# Shaping a minibinder against a streptococcal RelE/ParE family toxin

The target is a RelE/ParE family toxin from a type II toxin-antitoxin system of Streptococcus, possibly just one domain of it.

Target sequence: MEHIEKVKEIFQRLESQTPIDYSQIASESYELFVSELDRRLLPVNCDKLLIDDKVRVYYYAYDELIVYVITHIRTDIPIITGLLVENKLQAYIIN

The binder is a 90-residue minibinder that starts as: MSKKNLTKEERKKRAKRRIRAYIFLSLMKPLFENLPEEEAEKIEEKLSSGDATLEDYEKILKKFEKMAEEFQKKTGKPLKGLDVPLEGFQ

Predicted structure:
């Protein structure tokens, strides 16, 4: 699973009482234009971090949780990791 | 989210449907702005539930197609947000 270290890092911020079964995490990735990103689900003032017109976005789902990892399109280096709960950004990591 | 009768494989497939719903809603956001807020919210909740079916997606895509046709007839212009790719969600 690509970028599992970021997924583990942001799950630690939940301080969950239930252990995460990483074998049950569903994941998919997409190449998206920055204009296609839902700005409500991104950290404020993140535009300066999204310098190319395209990014790769990895999505991870576990129970009610969605994690995304936005990476540079060419290098696949993480830029933003976000944790979504009930369609709202609950935590994030800026790289 | 009652998953007590689901196998591990079924839980993972359900989680994958939630990912696909999430990307669909992100891409379709401009089209959803053409709907009344209450109607958009209900559709978003249905699709993001993890239990959305292909029929649920076909229904909203047909709705957007009809709206686009009517808007084109009235204005001669494409519906706002129609440039979003639709084929990746089946």
């Amino acid at each position: 699973m690509e970028h599992i270290e970021k997924v583990k890092e942001i799950f630690q911020r939940l301080e969950s009482q239930t252990p995460i079964d990483y074998s049950q995490i569903a994941s998919e990735s997409y190449e998206l234009f920055v204009s296609e990103l839902d700005r409500r689900l991104l950290p404020v003032n993140c535009d300066k971090l999204l310098i190319d017109d395209k990014v790769r976005v990895y999505y991870y789902a576990y129970d009610e949780l969605i994690v995304y990892v936005i990476t540079h399109i060419r290098t696949d280096i993480p830029i933003i990791t976000g944790l979504l709960v009930e369609n709202k950004l609950q935590a994030y990591i800026i790289n | 989210m009652s998953k007590k009768n689901l196998t591990k494989e079924e839980r993972k497939k359900r989680a994958k449907r939630r990912i696909r719903a999430y990307i669909f809603l992100s891409l379709m956001k401009p089209l959803f702005e053409n709907l009344p807020e209450e109607e958009a919210e209900k559709i978003e909740e249905k699709l993001s539930s993890g239990d959305a079916t292909l029929e649920d997606y076909e229904k909203i895509l047909k709705k957007f197609e009809k709206m686009a046709e009517e808007f084109q007839k009235k204005t001669g212009k494409p519906l706002k947000g129609l440039d979003v790719p639709l084929e990746g969600f089946q």

The site on the target includes strand residues A26, E28, Y30, Y59, A61 and I66, helical residues Q24, E36 and R40, and an acidic loop bearing D63 and E64.

All structures here, and all verdicts on binding, are computed rather than measured. Each step mutates the incumbent, the best design so far, and its mutations carry forward only if the variant becomes the new incumbent.

## The first helix and the target's strands

Problem 1. Is a variant with M to L at position 1, I to Y at position 19 and I to W at position 23 predicted to bind better than, worse than or the same as the start?

Solution. Far worse. In the start, binder I19 nestles against target A26, S27, Y59, Y60 and A61, binder I23 meets target Y30 and Y59, and binder M1 has no lasting partner. The variant cannot be placed reliably. The larger rings may overcrowd the interface, but no single mutation can be blamed.

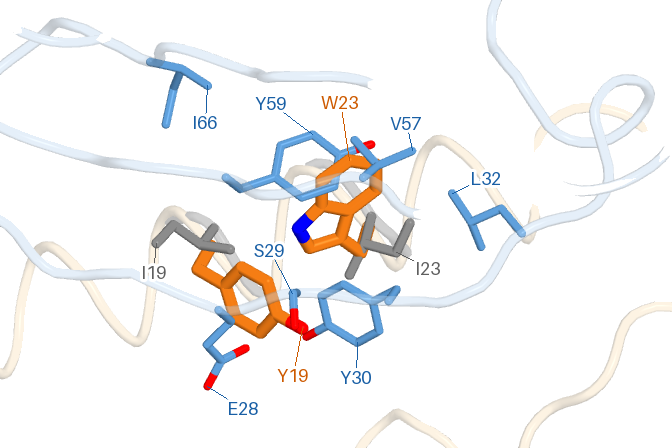
I to Y at position 19 and I to W at position 23, overlaid on the earlier pose near target Y30 and Y59, with old side chains gray, new ones orange and target residues blue. Dashes in these pictures mark polar contacts in a single prediction; a bond that most other predictions lack is treated as absent in the text.

Problem 2. Is K to E at position 12 a gain or a loss for predicted binding?

Solution. Seemingly a loss. Binder K12 rests on target A26, whereas the variant's placement is uncertain. A negative charge may be unwelcome at a site already rich in acidic residues.

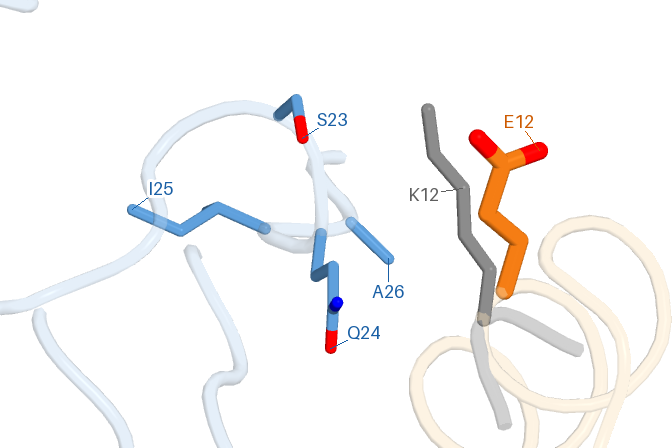
K to E at position 12, beside target Q24 and A26.

Problem 3. How should A to T at position 15 rank against the incumbent in modelled binding?

Solution. Below it. Binder A15 sits against target A61, and with threonine no dependable pose emerges. Two facing methyl groups probably leave little room for a branched side chain.

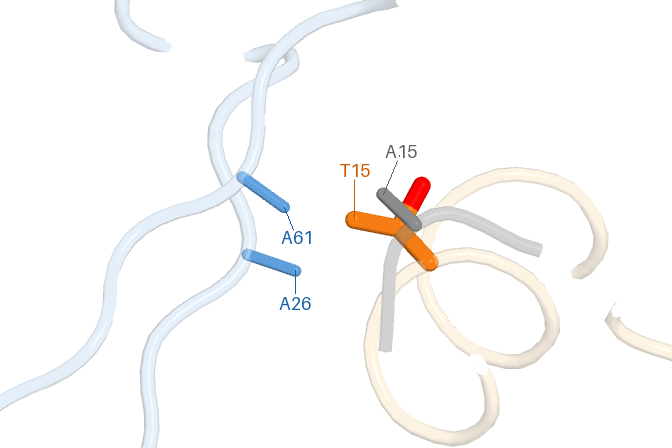
A to T at position 15, beside target A26 and A61.

Problem 4. Does Y to Q at position 22 help or hurt predicted binding?

Solution. It helps, and the variant becomes the incumbent. Binder Y22 touches target L41, I66, L84 and N87, and hydrogen-bonds to the last. The slimmer glutamine lies against target Y59 and I66. These contacts do not readily explain the gain.

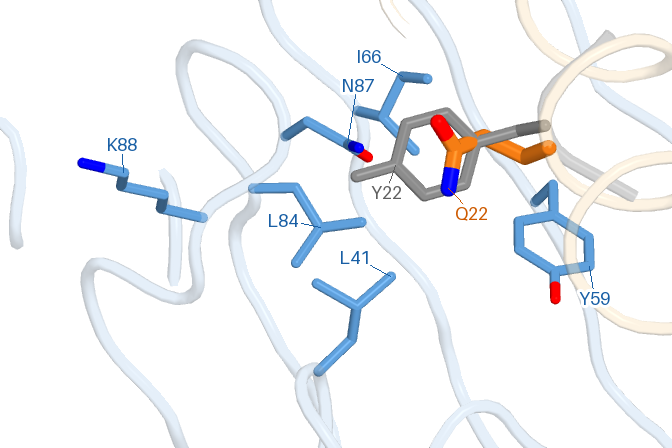
Y to Q at position 22, among target L41, Y59, I66, L84 and N87.

Problem 5. Do K to R at position 3, A to L at position 15 and I to M at position 19 make the binder stickier in the prediction?

Solution. No, far less sticky. Binder K3 has no regular partner, but A15 and I19 both meet target A61, and the variant has no trustworthy pose. Reshaping that close fit is a plausible cause, though the mutations are not separated.

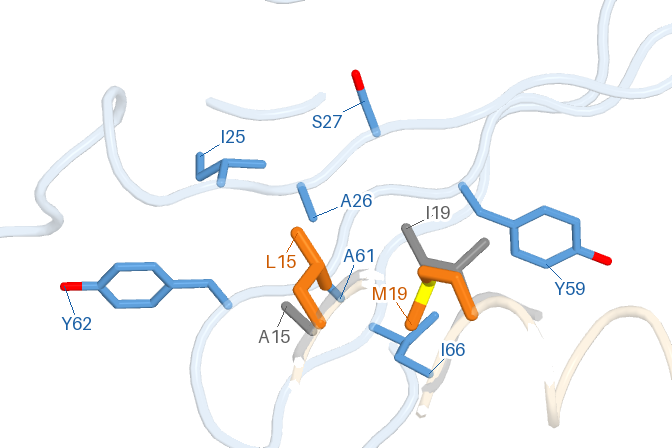
A to L at position 15 and I to M at position 19, overlaid on the earlier pose near target A26, Y59 and A61.

## The binder's loop and the flanks of the site

Problem 6. With L to R at position 82, is the design expected to bind less or more avidly?

Solution. Far more avidly, making this the new incumbent. Binder L82 makes no sustained contact. Arginine reaches from the loop to form a salt bridge with target E36, lie against F33 and hydrogen-bond to the backbone of E31. Its length and charged, hydrogen-donating tip seem well suited to this patch. Binder K16 also gains bonds to target E28 and the S27 backbone, although binder L27 leaves target E36.

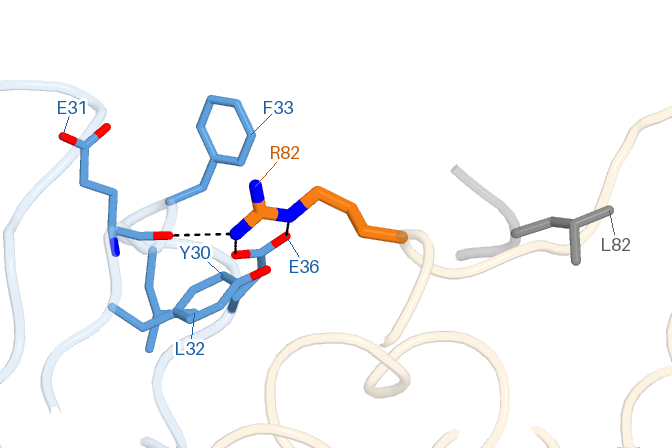
L to R at position 82, with the old binder overlaid on the new pose near target E31, F33 and E36.

Problem 7. Is Q to Y at position 22 better, worse or the same for computed binding?

Solution. About the same, so glutamine stays. Tyrosine keeps target Y59 and I66, adds L41 and L84, and hydrogen-bonds to N87, all without benefit. Glutamine's advantage in step 4 may depend on the rest of the design, which now includes R82.

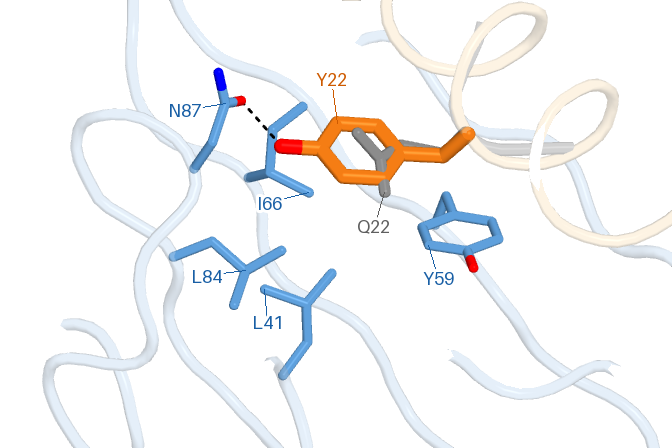
Q to Y at position 22, among target L41, Y59, I66, L84 and N87.

Problem 8. Is V to F at position 84 a predicted gain or loss?

Solution. Seemingly neither; a wash. Neither side chain holds onto the target from this loop position. Binder Q22 loses touch with target I66 at no evident cost.

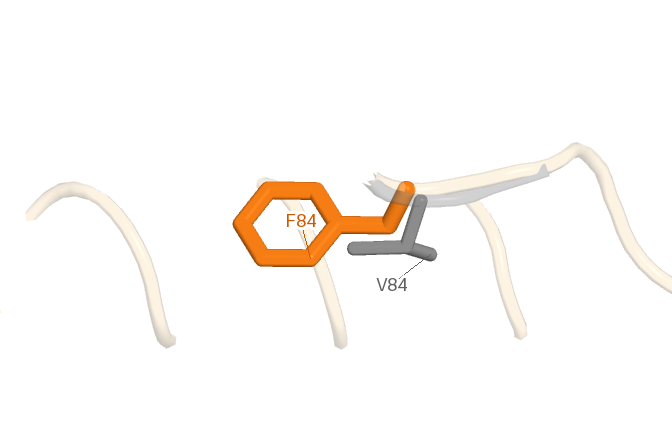
V to F at position 84, with no target residue near enough to draw.

Problem 9. Where should E to N at position 9 rank in modelled binding?

Solution. Level with the incumbent. Both side chains only graze target Q24, so the charge here probably matters little.

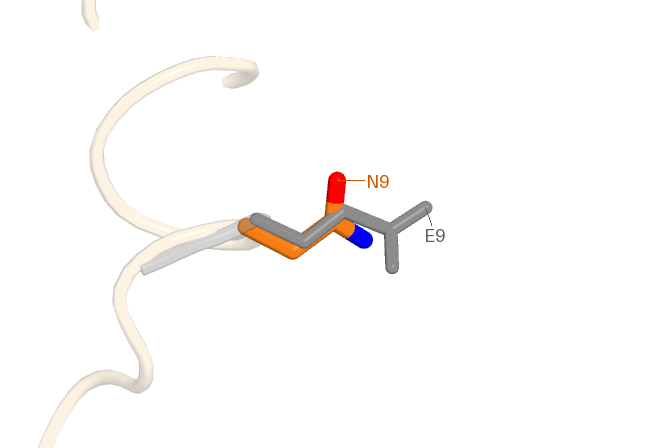
E to N at position 9, with no target residue close enough to show.

Problem 10. Is K to E at position 29 expected to help or hurt?

Solution. It hurts greatly. Binder K29 hydrogen-bonds to the backbone of target S35 and L37 and leans on E36. Glutamate loses these contacts and sits near target D38. It cannot donate hydrogen bonds to backbone carbonyls, and repulsion between the two acids likely adds to the cost.

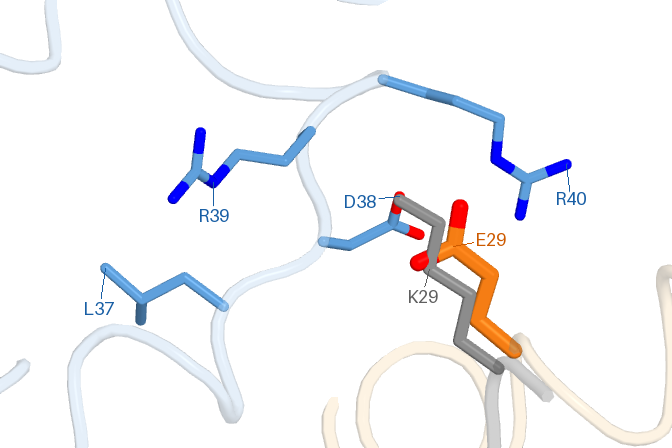
K to E at position 29, with the old binder overlaid on the new pose near target L37, D38 and R40.

Problem 11. Are L to I at position 27, R to K at position 82 and D to N at position 83 predicted to make the binder stickier?

Solution. No, much less sticky. Binder residue 27 shifts from target Y30 to L32 and E36, while binder residue 83 remains unengaged. Lysine keeps none of arginine's hold on target E31, F33 and E36. This suggests that positive charge alone is insufficient at position 82, though the other mutations may contribute.

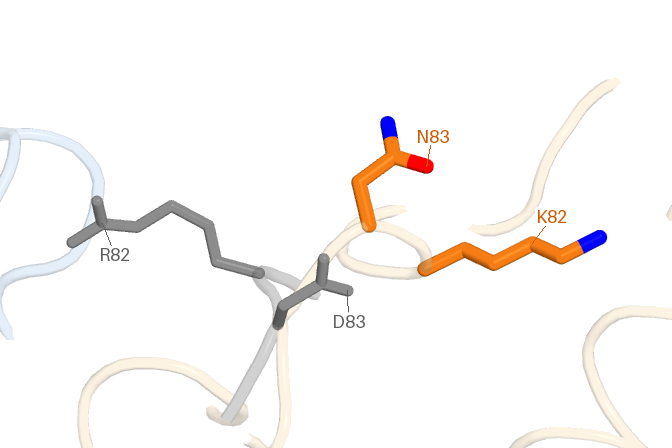
R to K at position 82 and D to N at position 83, with the old binder overlaid on the new pose and no target residue near enough to draw.

## The helices and the amino terminus

Problem 12. With I to T at position 23, is modelled binding less or more avid?

Solution. Less avid. Binder I23 spans target E28, Y30 and Y59, while threonine reaches only Y30. The smaller, more polar side chain probably covers the aromatic rings less well. Binder L27 also loses its contact with target Y30.

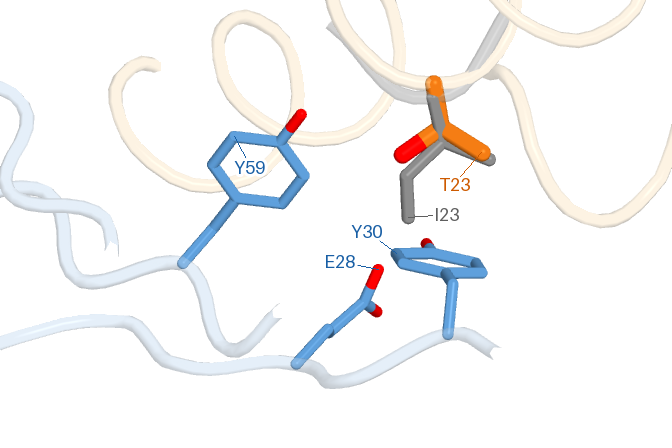
I to T at position 23, beside target E28, Y30 and Y59.

Problem 13. Is predicted binding better, worse or the same with S to L at position 48, Q to E at position 72 and V to F at position 84?

Solution. Better, and all three enter the incumbent. Binder S48 only brushes target N87, whereas leucine settles against it, and binder Q22 gains a hydrogen bond to the same residue. Binder positions 72 and 84 have no stable contact before or after. Leucine is a plausible contributor, given the neutral result of step 8, but it is never tested alone.

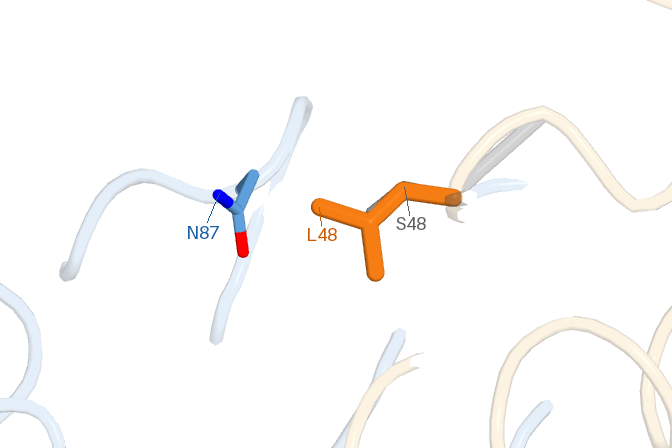
S to L at position 48, beside target N87.

Problem 14. Is K to R at position 16 a gain or a loss for computed binding?

Solution. Seemingly neither, so lysine stays. Binder K16 touches target A26, hydrogen-bonds to the S27 backbone and forms a salt bridge with E28. Arginine merely skims all three, but binder R20 comes to rest on target E28, which may compensate.

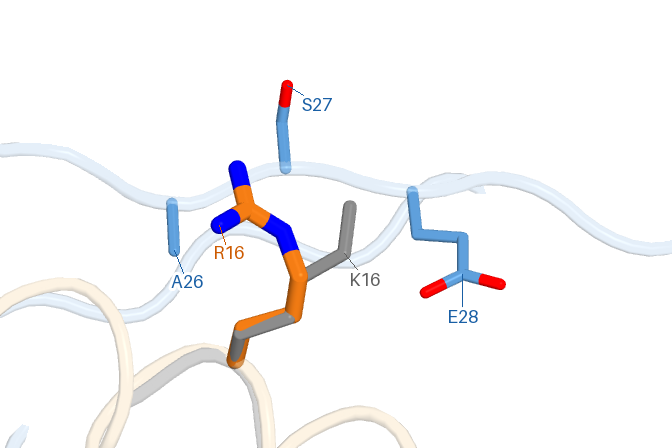
K to R at position 16, beside target A26, S27 and E28.

Problem 15. How should I to K at position 19 rank in predicted binding?

Solution. Far below the incumbent. Isoleucine's contacts with target A26, S27, Y59, Y60 and A61 vanish, and the binder adopts a different pose. Burying a charge in this largely nonpolar patch is probably too costly.

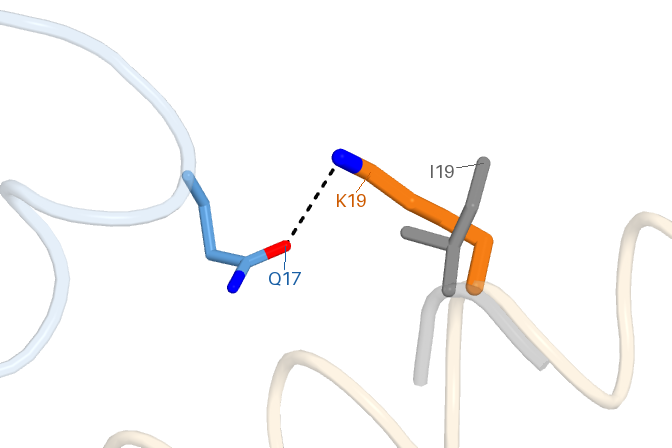
I to K at position 19, with the old binder overlaid on the new pose and target Q17 drawn.

Problem 16. Does M to K at position 1 help or hurt in the prediction?

Solution. Neither. The binder's first residue forms no persistent contact in either version, so the interface is presumably indifferent to it.

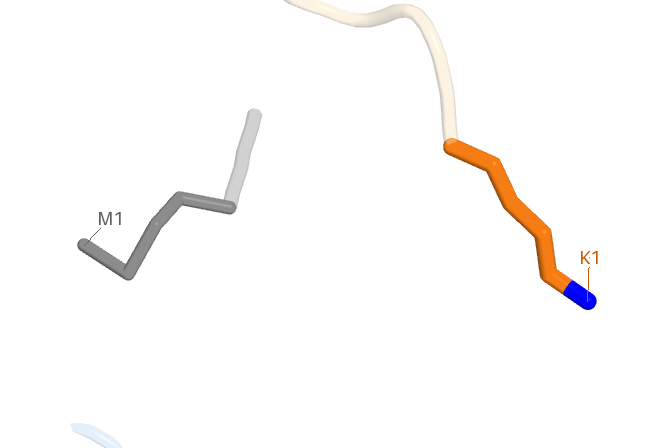
M to K at position 1, with the old binder overlaid on the new pose and no target residue close enough to show.

Problem 17. Is R to Y at position 18 expected to make the binder stickier?

Solution. No, far less sticky. Binder R18 hydrogen-bonds to the backbone of target D63 and lies along E64 and I66. Tyrosine touches all three but lacks that bond and the positive charge, which likely suits this acidic loop. Binder K16 also loses its bonds to target S27 and E28.

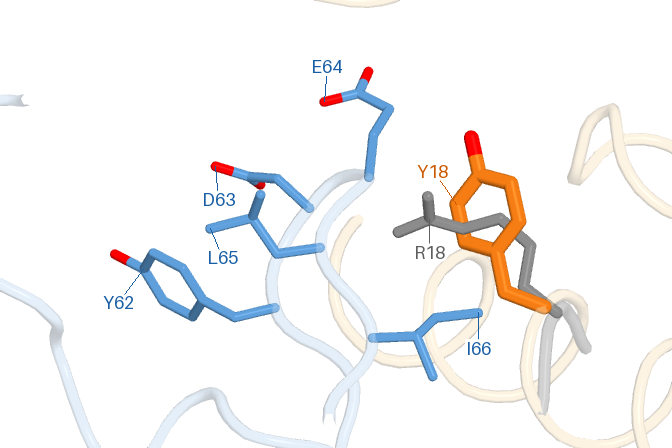
R to Y at position 18, beside target D63, E64 and I66.

## The whole interface

The best design is the incumbent from step 13, with a confidently modelled interface and far better predicted binding than the start. It carries Y to Q at position 22, S to L at position 48, Q to E at position 72, L to R at position 82 and V to F at position 84.

Final sequence: MSKKNLTKEERKKRAKRRIRAQIFLSLMKPLFENLPEEEAEKIEEKLLSGDATLEDYEKILKKFEKMAEEFEKKTGKPLKGRDFPLEGFQ

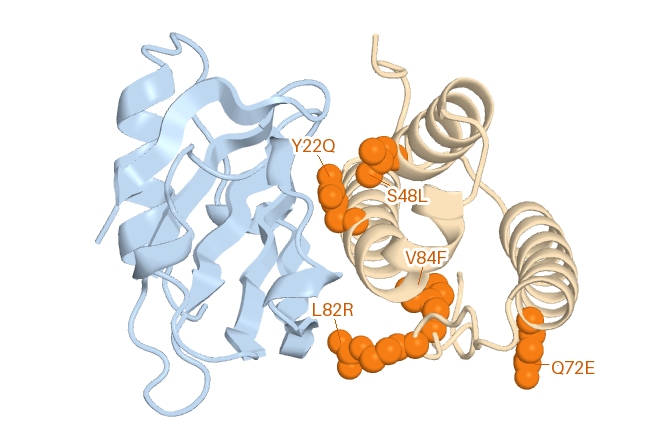
The final complex, with the target pale blue, the binder pale orange and side chains that differ from the start as orange spheres.

The predictions favor a closely fitted nonpolar center on the binder's first helix: small A15 against target A61, with I19 and I23 covering the strands around target Y59. Around it they favor positive side chains, namely binder K12 near target A26, binder R18 at the acidic loop, binder K29 at the backbone of target S35 and L37, and especially binder R82 reaching target E31, F33 and E36.

On the binder, position 16 accepts lysine or arginine, and position 22 accepts glutamine or tyrosine once R82 is present. Leucine at 48 may help, while positions 1, 9 and 84 tolerate the single mutations tried. The predictions argue against glutamate at 12 or 29, tyrosine at 18, lysine at 19 and threonine at 15 or 23. Less certainly, because the mutations come in groups, they also discourage extra bulk in the center and lysine in place of R82.